# Reshaping a minibinder against flavodoxin

The surface that the binder covered on this Eubacteriales flavodoxin was a helix near the C-terminus, together with the loops beside it. The helix presented a phenylalanine and a run of aliphatic side chains, bordered by lysines. The binder was a small helical protein of 64 residues.

Target sequence: MRTLIVYSTKYGTTEKCARILSEKLGGNTTLHNLKVSGTPDTNEFDTIIIGGSIYVGQMIKEVTDFCSNNTETLKNKKLGLFICCMRDKELAEQQLSTLYPKELLDKAMVKDYFGGEFIFSKMSFVDKLIAKVVAKAKEDVSTISEEKISSFANKIKAFA

Starting binder: DVDETFDEFEDLLERAKDRGDKKAFFKILKEAKKYVEENGLDDDDDEDDSESYKPLAKEFGFEF

Modelled complex:
């Protein structure tokens, strides 16, 4: 199983989750950060996993663009999708179900959310305002779930 | 100074949210983004779109 994890991150949380996922998958797993490198060559990989962060209720742009520009290629792969977000189960699942193209959602073998972080020293001025006023966050917080990442990895390996 | 300006924006946003004034809330966010641009505080590539905050309001229970 040759697996590519394609992600983008604004403040590092999605990269952290992608690295944990890679460790749990093991074997031939490659990480590709869309903010550092352009569109990856997917031809060598049997399984593609895509992950992105949610900011102001929106998927990070690099992931949105990657999905829309590569839909036909991605539909022909074994596909996993994840998001990093701060919302709880029902709202996180709503974001997951609405912020990826439907064609990919329907094709994906595994979909889940891994939690997120507010690290105020890393966040933009406006993002801090929104986090404090709307999300009522008063201090740094991490809700990253290694248990969910492990479950996701096991499901991916079961379909390999 | 930047911290005092942040606190002022936070207070204005909280008051707009508490009274349900959606127009004021988004106007204050746009003013905060303008303050950031005018003072070179963040290098944020995201486009400013007044509609981009509606999914956030639904997500966090801040209704319009």
């Amino acid at each position: 199983m040759r697996t590519l994890i394609v992600y983008s991150t604004k403040y590092g949380t999605t990269e952290k989750c992608a690295r944990i996922l890679s460790e749990k998958l093991g074997g031939n797993t490659t990480l590709h950060n869309l903010k550092v490198s352009g569109t990856p060559d997917t031809n060598e990989f049997d399984t593609i996993i895509i992950g992105g962060s949610i900011y102001v209720g929106q998927m990070i742009k690099e992931v949105t663009d990657f999905c829309s520009n590569n839909t036909e290629t991605l539909k022909n792969k074994k596909l996993g999708l994840f998001i990093c977000c701060m919302r709880d189960k029902e709202l996180a699942e709503q974001q997951l179900s609405t912020l990826y193209p439907k064609e990919l959602l329907d094709k994906a073998m595994v979909k889940d959310y891994f939690g997120g972080e507010f690290i105020f020293s890393k966040m933009s001025f406006v993002d801090k305002l929104i986090a404090k006023v709307v999300a009522k966050a008063k201090e740094d917080v991490s809700t990253i779930s290694e248990e969910k990442i492990s479950s996701f990895a096991n499901k991916i390996k079961a379909f390999a | 100074d930047v911290d005092e300006t942040f606190d002022e924006f936070e207070d204005l946003l909280e008051r707009a949210k508490d009274r349900g004034d959606k127009k004021a809330f988004f106007k204050i966010l746009k003013e905060a983004k303008k303050y950031v641009e005018e003072n070179g505080l963040d290098d944020d590539d995201d486009e400013d779109d007044s509609e981009s905050y509606k999914p956030l309001a639904k997500e966090f229970g801040f209704e319009f």

Nothing here was measured at the bench: the structures and the changes in binding are all computed predictions.

In the starting complex, binder V2, F6, F9, Y35 and V36 gathered around target F125. Further along the target helix, binder L13 and F25 met target V133, and binder L56 lay against target V56, I130 and V134. In each round, a script mutated the best design so far, called the parent, and the variant was compared with it.

## Round 1: F62Y+E63P

Neither F62 nor E63, in the binder's C-terminal tail, had a persistent contact with the target. With F62Y+E63P the design was predicted to bind better, and it became the parent.

Y62 now rested on target R87 and P63 on target V134, although binder D44 lost its salt bridge to target K10. Proline may have stiffened the tail while supplying a nonpolar surface, but the two mutations were not tested separately.

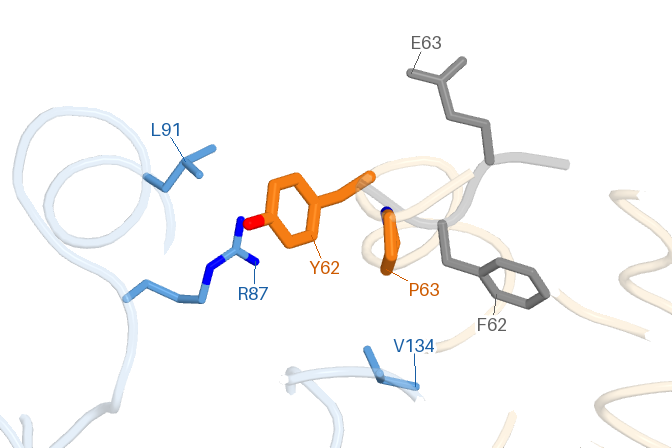
F62Y+E63P near target R87, L91 and V134, with old side chains in gray, new ones in orange and target residues in blue. Only one of the repeated predictions is pictured each time, with dashes for its possible hydrogen bonds; only those that persist from model to model count as bonds in the text.

## Round 2: F6L+A32S

F6, on the binder's first helix, lay across target F125, K128, L129 and K132, while A32, on the second, only grazed target F125, V126 and L129. Predicted binding was far worse for F6L+A32S, and the pair was dropped.

The variant could not be placed reliably on the target. Losing a flat ring could have been responsible, as could putting a hydroxyl beside a hydrophobic patch.

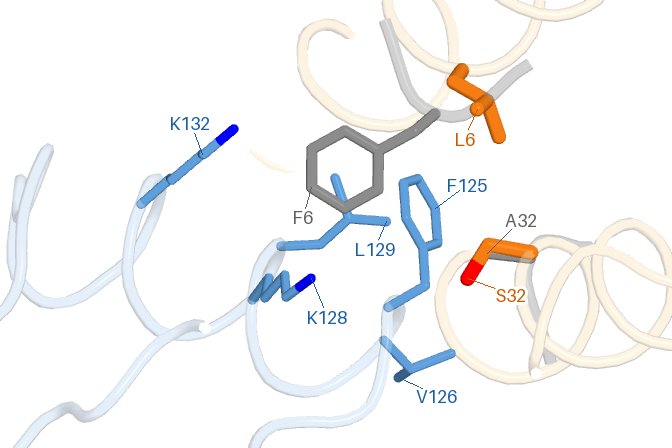
F6L+A32S with target F125, V126, K128, L129 and K132.

## Round 3: R19A+P55R

R19A trimmed a first-helix residue that had no regular target partner, and P55R replaced a third-helix proline that touched target V56 and Q58. The variant was predicted to bind about as well as the parent, which stayed in place.

R55 kept only the Q58 contact. Binder F25 also left target V134, and binder Y53 left target I130, with no evident net cost.

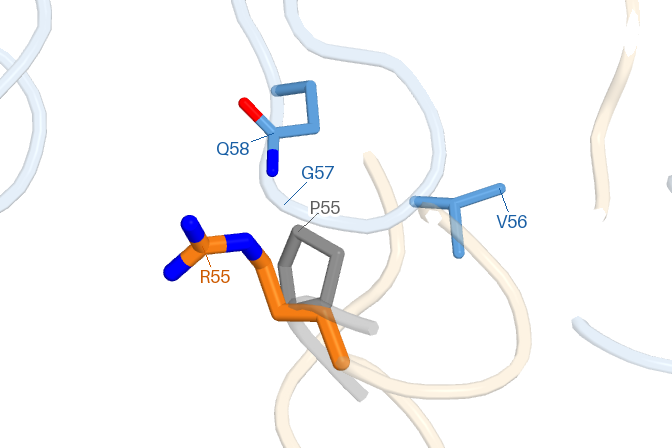
P55R beside target V56, G57 and Q58.

## Round 4: G61D

G61D put an acid in place of a tail glycine that made no lasting target contact. Predicted binding was essentially unchanged, so the glycine stayed.

D61 formed a salt bridge with target R87, and binder P63 took over from Y62 in packing against that arginine. An exposed ion pair often barely repays the cost of shedding water, which may be why this one brought no gain.

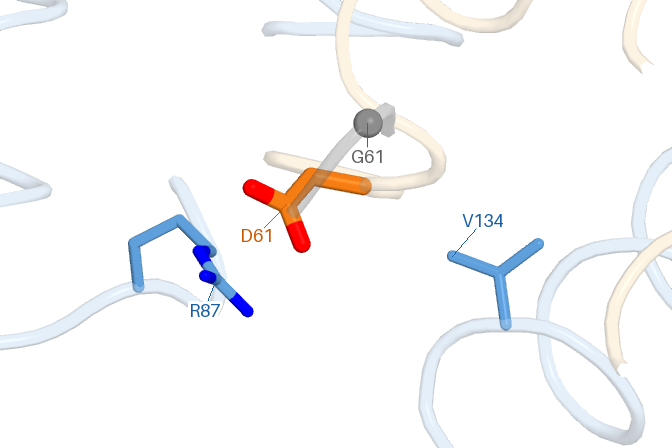
G61D near target R87 and V134, with the old binder superposed on the new pose.

## Round 5: K33F

On the binder's second helix, K33 just brushed target V126. The K33F variant was predicted to bind better and was carried forward.

The phenylalanine packed properly against V126, plausibly covering the valine better than a flexible, charged lysine could. Nearby, binder Y53 traded its contact with V126 for a hydrogen bond to target D127. Binder D48 came close to that same acid, and binder P55 lost touch with target Q58.

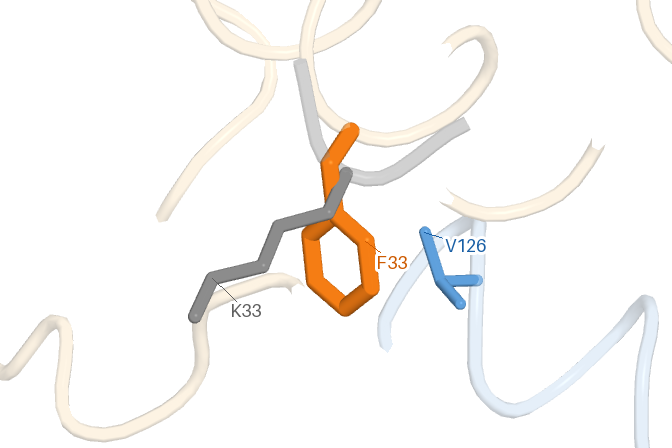
K33F next to target V126.

## Round 6: K54E+P55R

These mutations fell side by side on the third helix, where K54 had no stable target contact and P55 sat on target V56. Together, K54E+P55R were predicted to bind worse, and neither was kept.

R55 lay against target Q58 instead, binder S52 picked up V56, and binder F25 lost target V134. P55R had been tolerated in round 3, which casts suspicion on the charge reversal, but both the parent and the accompanying mutation differed there.

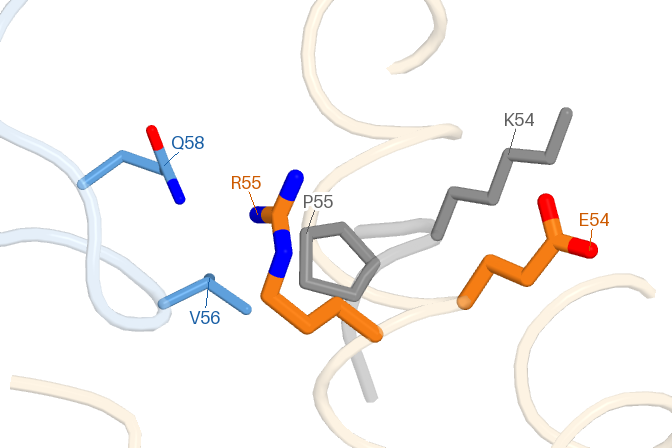
K54E+P55R with target V56 and Q58.

## Round 7: S52A

S52A removed the hydroxyl from a third-helix serine at the very edge of target V56 and Q58. It made no appreciable difference to predicted binding, and the parent was retained.

The alanine touched the same residues just as lightly, suggesting that the hydroxyl had contributed little.

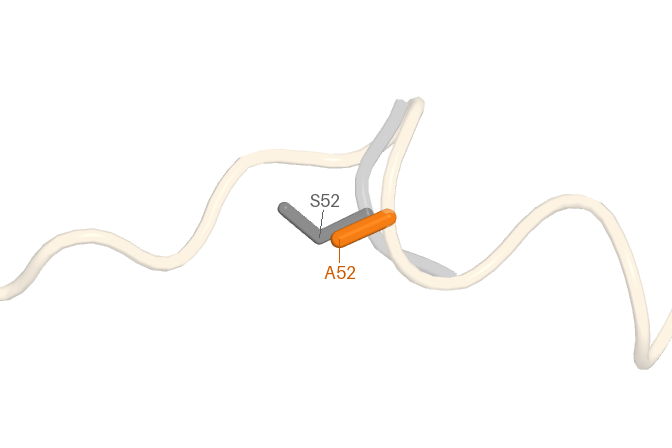
S52A, with no target residue near enough to be drawn.

## Round 8: V2I+K17R

At opposite ends of the first helix, V2 touched target F125, and K17 lay on target V133 and V134, close to the positive charge of target K136. The conservative pair V2I+K17R came out level with the parent in predicted binding and was set aside.

I2 still met F125. R17 packed on V133 and hydrogen-bonded to its backbone, but it no longer reached V134 and remained near K136. The gains and losses may simply have cancelled.

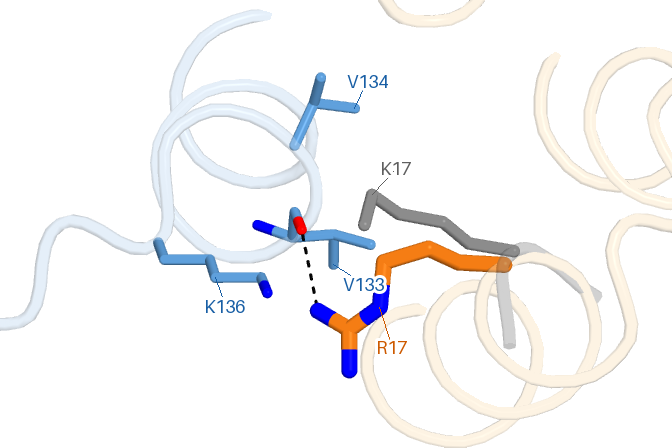
K17R alongside target V133, V134 and K136.

## Round 9: F33W

F33W enlarged the ring that had covered target V126 since round 5. This variant was predicted to bind far worse, so phenylalanine remained.

The tryptophan still touched V126, but binder K17 lost target V134 and binder D48 lost its salt bridge to target K10. A like-charge approach between binder E47 and target E62 also disappeared. The bulkier indole may have nudged the binder out of its fit, though the contacts explain the size of the drop poorly.

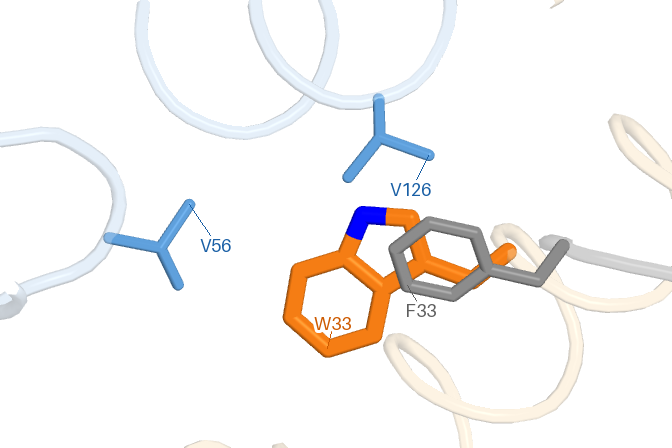
F33W with target V56 and V126, the old binder overlaid on the new pose.

## Round 10: L13I+F25K

Binder L13 packed against target L129 and V133, and binder F25, on the second helix, against target V133 and V134. After L13I+F25K, predicted binding was far worse, and the variant was discarded.

No dependable bound arrangement emerged. A lysine against those valines would probably be costly to bury, but the branched isoleucine could also have disturbed the first helix.

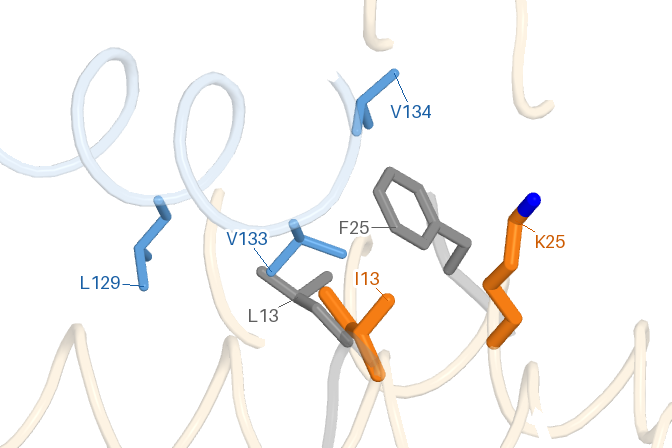
L13I+F25K placed on the earlier design's pose, with target L129, V133 and V134.

## Round 11: F6H+E10Q

F6 spanned target F125, K128, L129 and K132, and E10, a helical turn away, leaned on K132. The F6H+E10Q design was predicted to bind much like the parent and did not replace it.

H6 kept all those partners and added a hydrogen bond to the backbone of target F125, while Q10 stayed on K132. Set against round 2, this hints that a flat ring mattered more at binder position 6 than hydrophobicity alone.

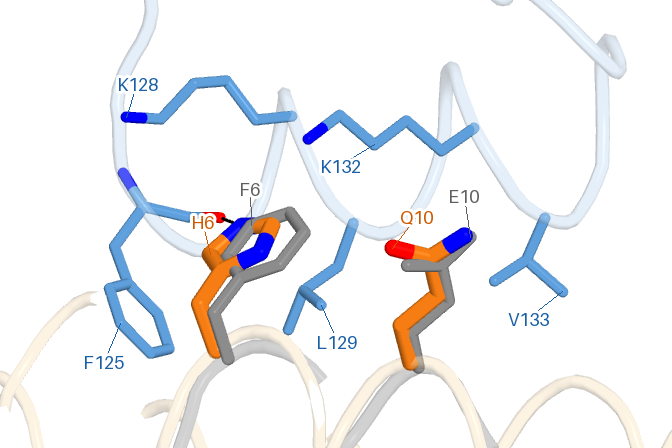
F6H+E10Q against target F125, K128, L129, K132 and V133.

## Round 12: K17L+F64L

Binder K17 sat on target V133 and V134, near target K136. The terminal F64 touched target Y55, F118, M123 and D127 and shared a backbone hydrogen bond with target M86. K17L+F64L left predicted binding about where it was, and the parent stood.

L17 shed the like-charge approach but held only V133. L64 kept F118 and D127 and moved onto target I130 and A131, without the hydrogen bond. The tail seemed able to settle in more than one way.

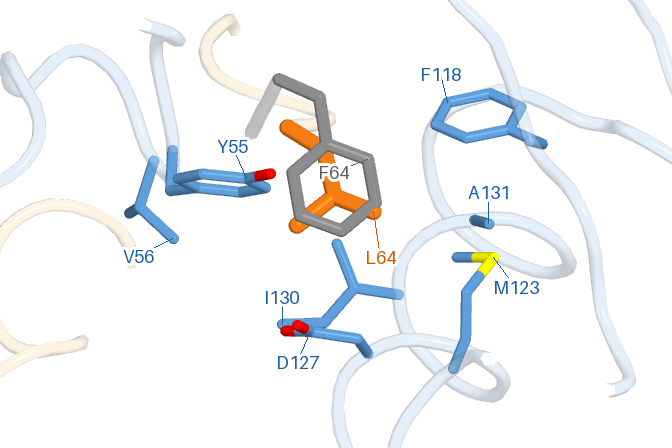
F64L among target Y55, V56, F118, M123, D127, I130 and A131.

## Round 13: F64Y

F64Y added a hydroxyl to the same terminal ring, which lay among target Y55, F118, M123 and D127. The prediction was for roughly equal binding, and the mutation was not adopted.

Y64 packed on target M86 and F118, giving up the other partners and the backbone hydrogen bond. Those particular interactions were apparently replaceable.

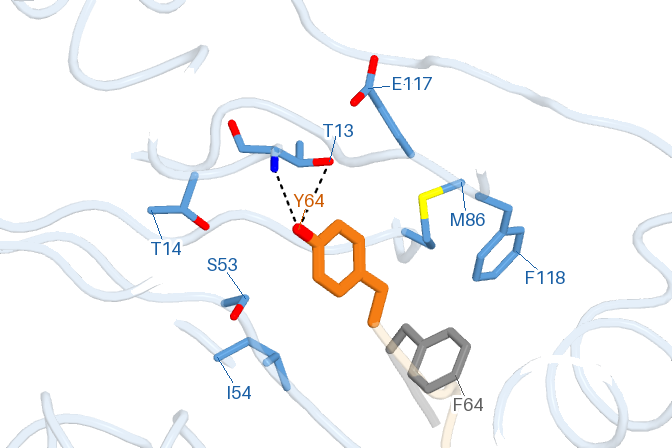
F64Y with nearby target residues including I54, M86, E117 and F118.

## Round 14: L29Y+P63W

L29, on the second helix, touched target I130. By now P63 lay on target I130 and V134 and made a backbone hydrogen bond with target V56. The model predicted far worse binding for L29Y+P63W, which went no further.

Y29 reached target V126 as well as I130, but W63 had no settled contact. Binder F25 lost V134 and binder D48 lost its bridge to target K10, although binder P55 regained target Q58. Dislodging the tail is a plausible cause, and crowding by the tyrosine may have added to it.

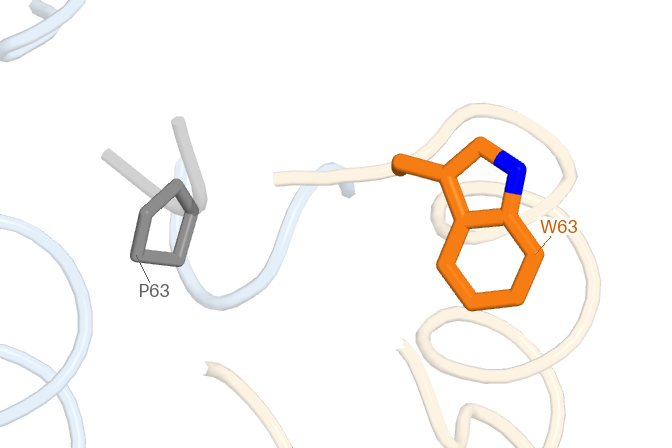
P63W with the old binder superposed on the new pose and no target residue close enough to show.

## Round 15: F9I

From the middle of the first helix, F9 pressed on target F125 and L129. F9I alone was predicted to bind far worse, and the parent was kept.

The model found no convincing placement for this variant. The shorter, branched isoleucine probably could not fill the ring's space, whether against the target or within the binder's own fold.

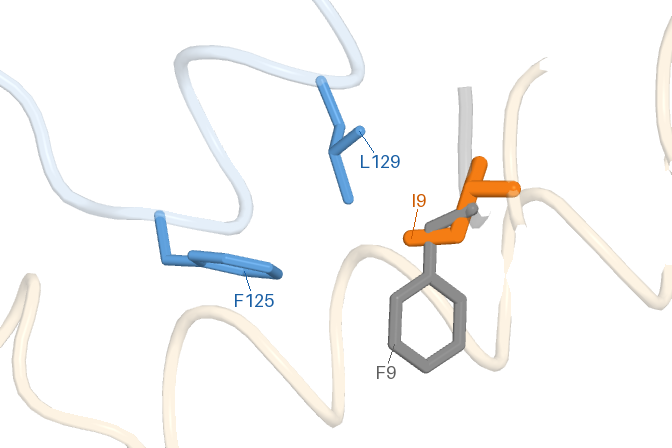
F9I laid onto the earlier design's pose, beside target F125 and L129.

## Round 16: S52A+F64I

Binder S52 skimmed target V56 and Q58, while F64 still had target Y55, F118, M123 and D127 around it and its backbone bond to target M86. Predicted binding was better with S52A+F64I, making this the new parent.

A52 remained peripheral. I64 lost the hydrogen bond but nestled among target Y11, Y55, M86 and F118. Binder Y62 gained a backbone hydrogen bond with target V56 and packing on target V134, and binder Y53 packed against target D127.

S52A alone had been neutral on the same parent, so F64I was the likelier contributor, though the two may have cooperated. Since neither leucine nor tyrosine had brought a gain, isoleucine's particular shape may have helped seat the tail.

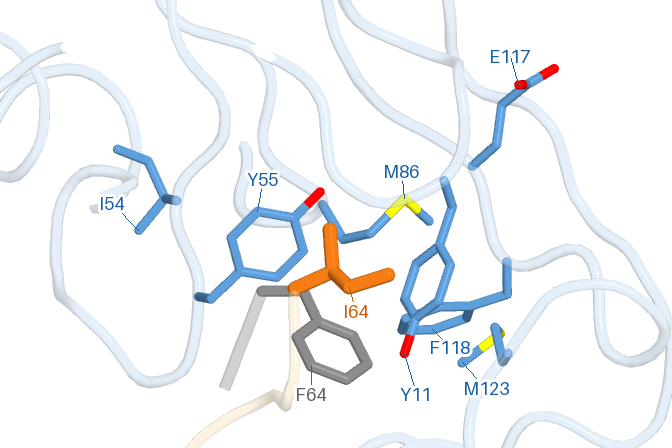
F64I surrounded by target Y11, I54, Y55, M86, E117, F118 and M123.

## Round 17: F6M+F33W

Binder F6 covered target F125, K128, L129 and K132, and binder F33 covered target V126. The combination F6M+F33W was predicted to bind far worse and was rejected.

The binder shifted on the target. M6 held only F125 and L129, and W33 stayed on V126, while binder F9 and Y35 both lost F125 and binder F25 lost target V134. F33W had been damaging by itself in round 9, so the methionine's share is uncertain.

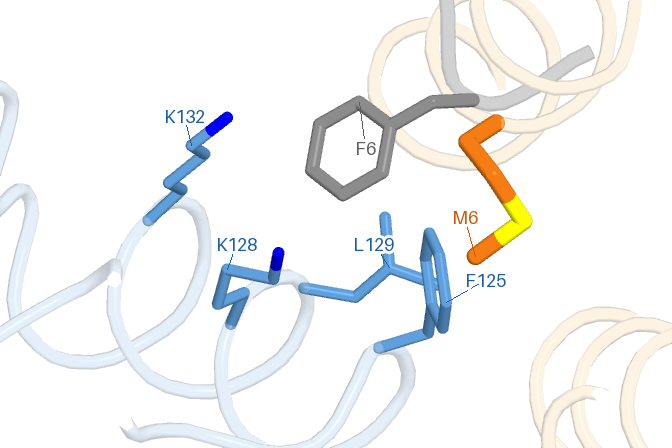
F6M facing target F125, K128, L129 and K132.

## The final design and what the predictions favor

The best design came from round 16 and carried K33F+S52A+F62Y+E63P+F64I. It was predicted to bind far better than the starting binder, with a confidently modelled interface.

Final binder: DVDETFDEFEDLLERAKDRGDKKAFFKILKEAFKYVEENGLDDDDDEDDSEAYKPLAKEFGYPI

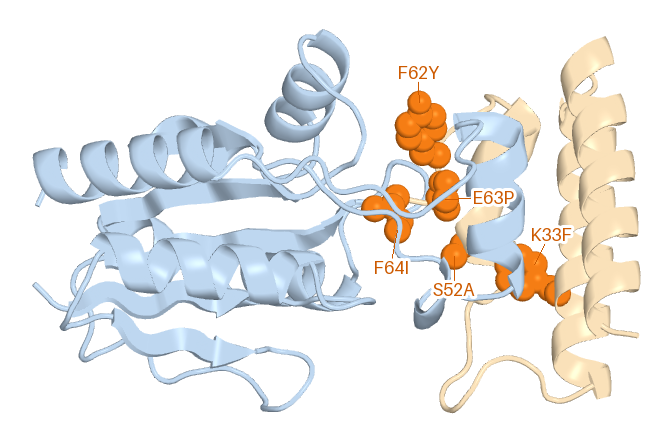
The whole final complex, with the target in pale blue, the binder in pale orange and side chains that differ from the start as orange spheres.

The predictions favor close-fitting hydrophobic cover for target F125, V126, L129, I130, V133 and V134. On the binder, that means phenylalanine at positions 9 and 33, where single mutations gave the clearest evidence. Paired mutations suggest keeping a flat ring at 6 and the nonpolar L13, F25 and L29.

Against the neighboring loops, they favor a binder tail with tyrosine at 62, proline at 63 and isoleucine at 64. In the final model, the first two hydrogen-bonded through their backbones to target V56, and the isoleucine sat among target Y11, Y55, M86 and F118.

They disfavor tryptophan at binder position 33 and isoleucine at 9. Less certainly, they also argue against a charge at 25, bulkier rings at 29 and 63, and K54E together with P55R. Variants that added a salt bridge or hydrogen bond from binder positions 6, 17 or 61 brought no predicted gain, so nonpolar side chains of well-matched size and shape look like the better investment on this surface.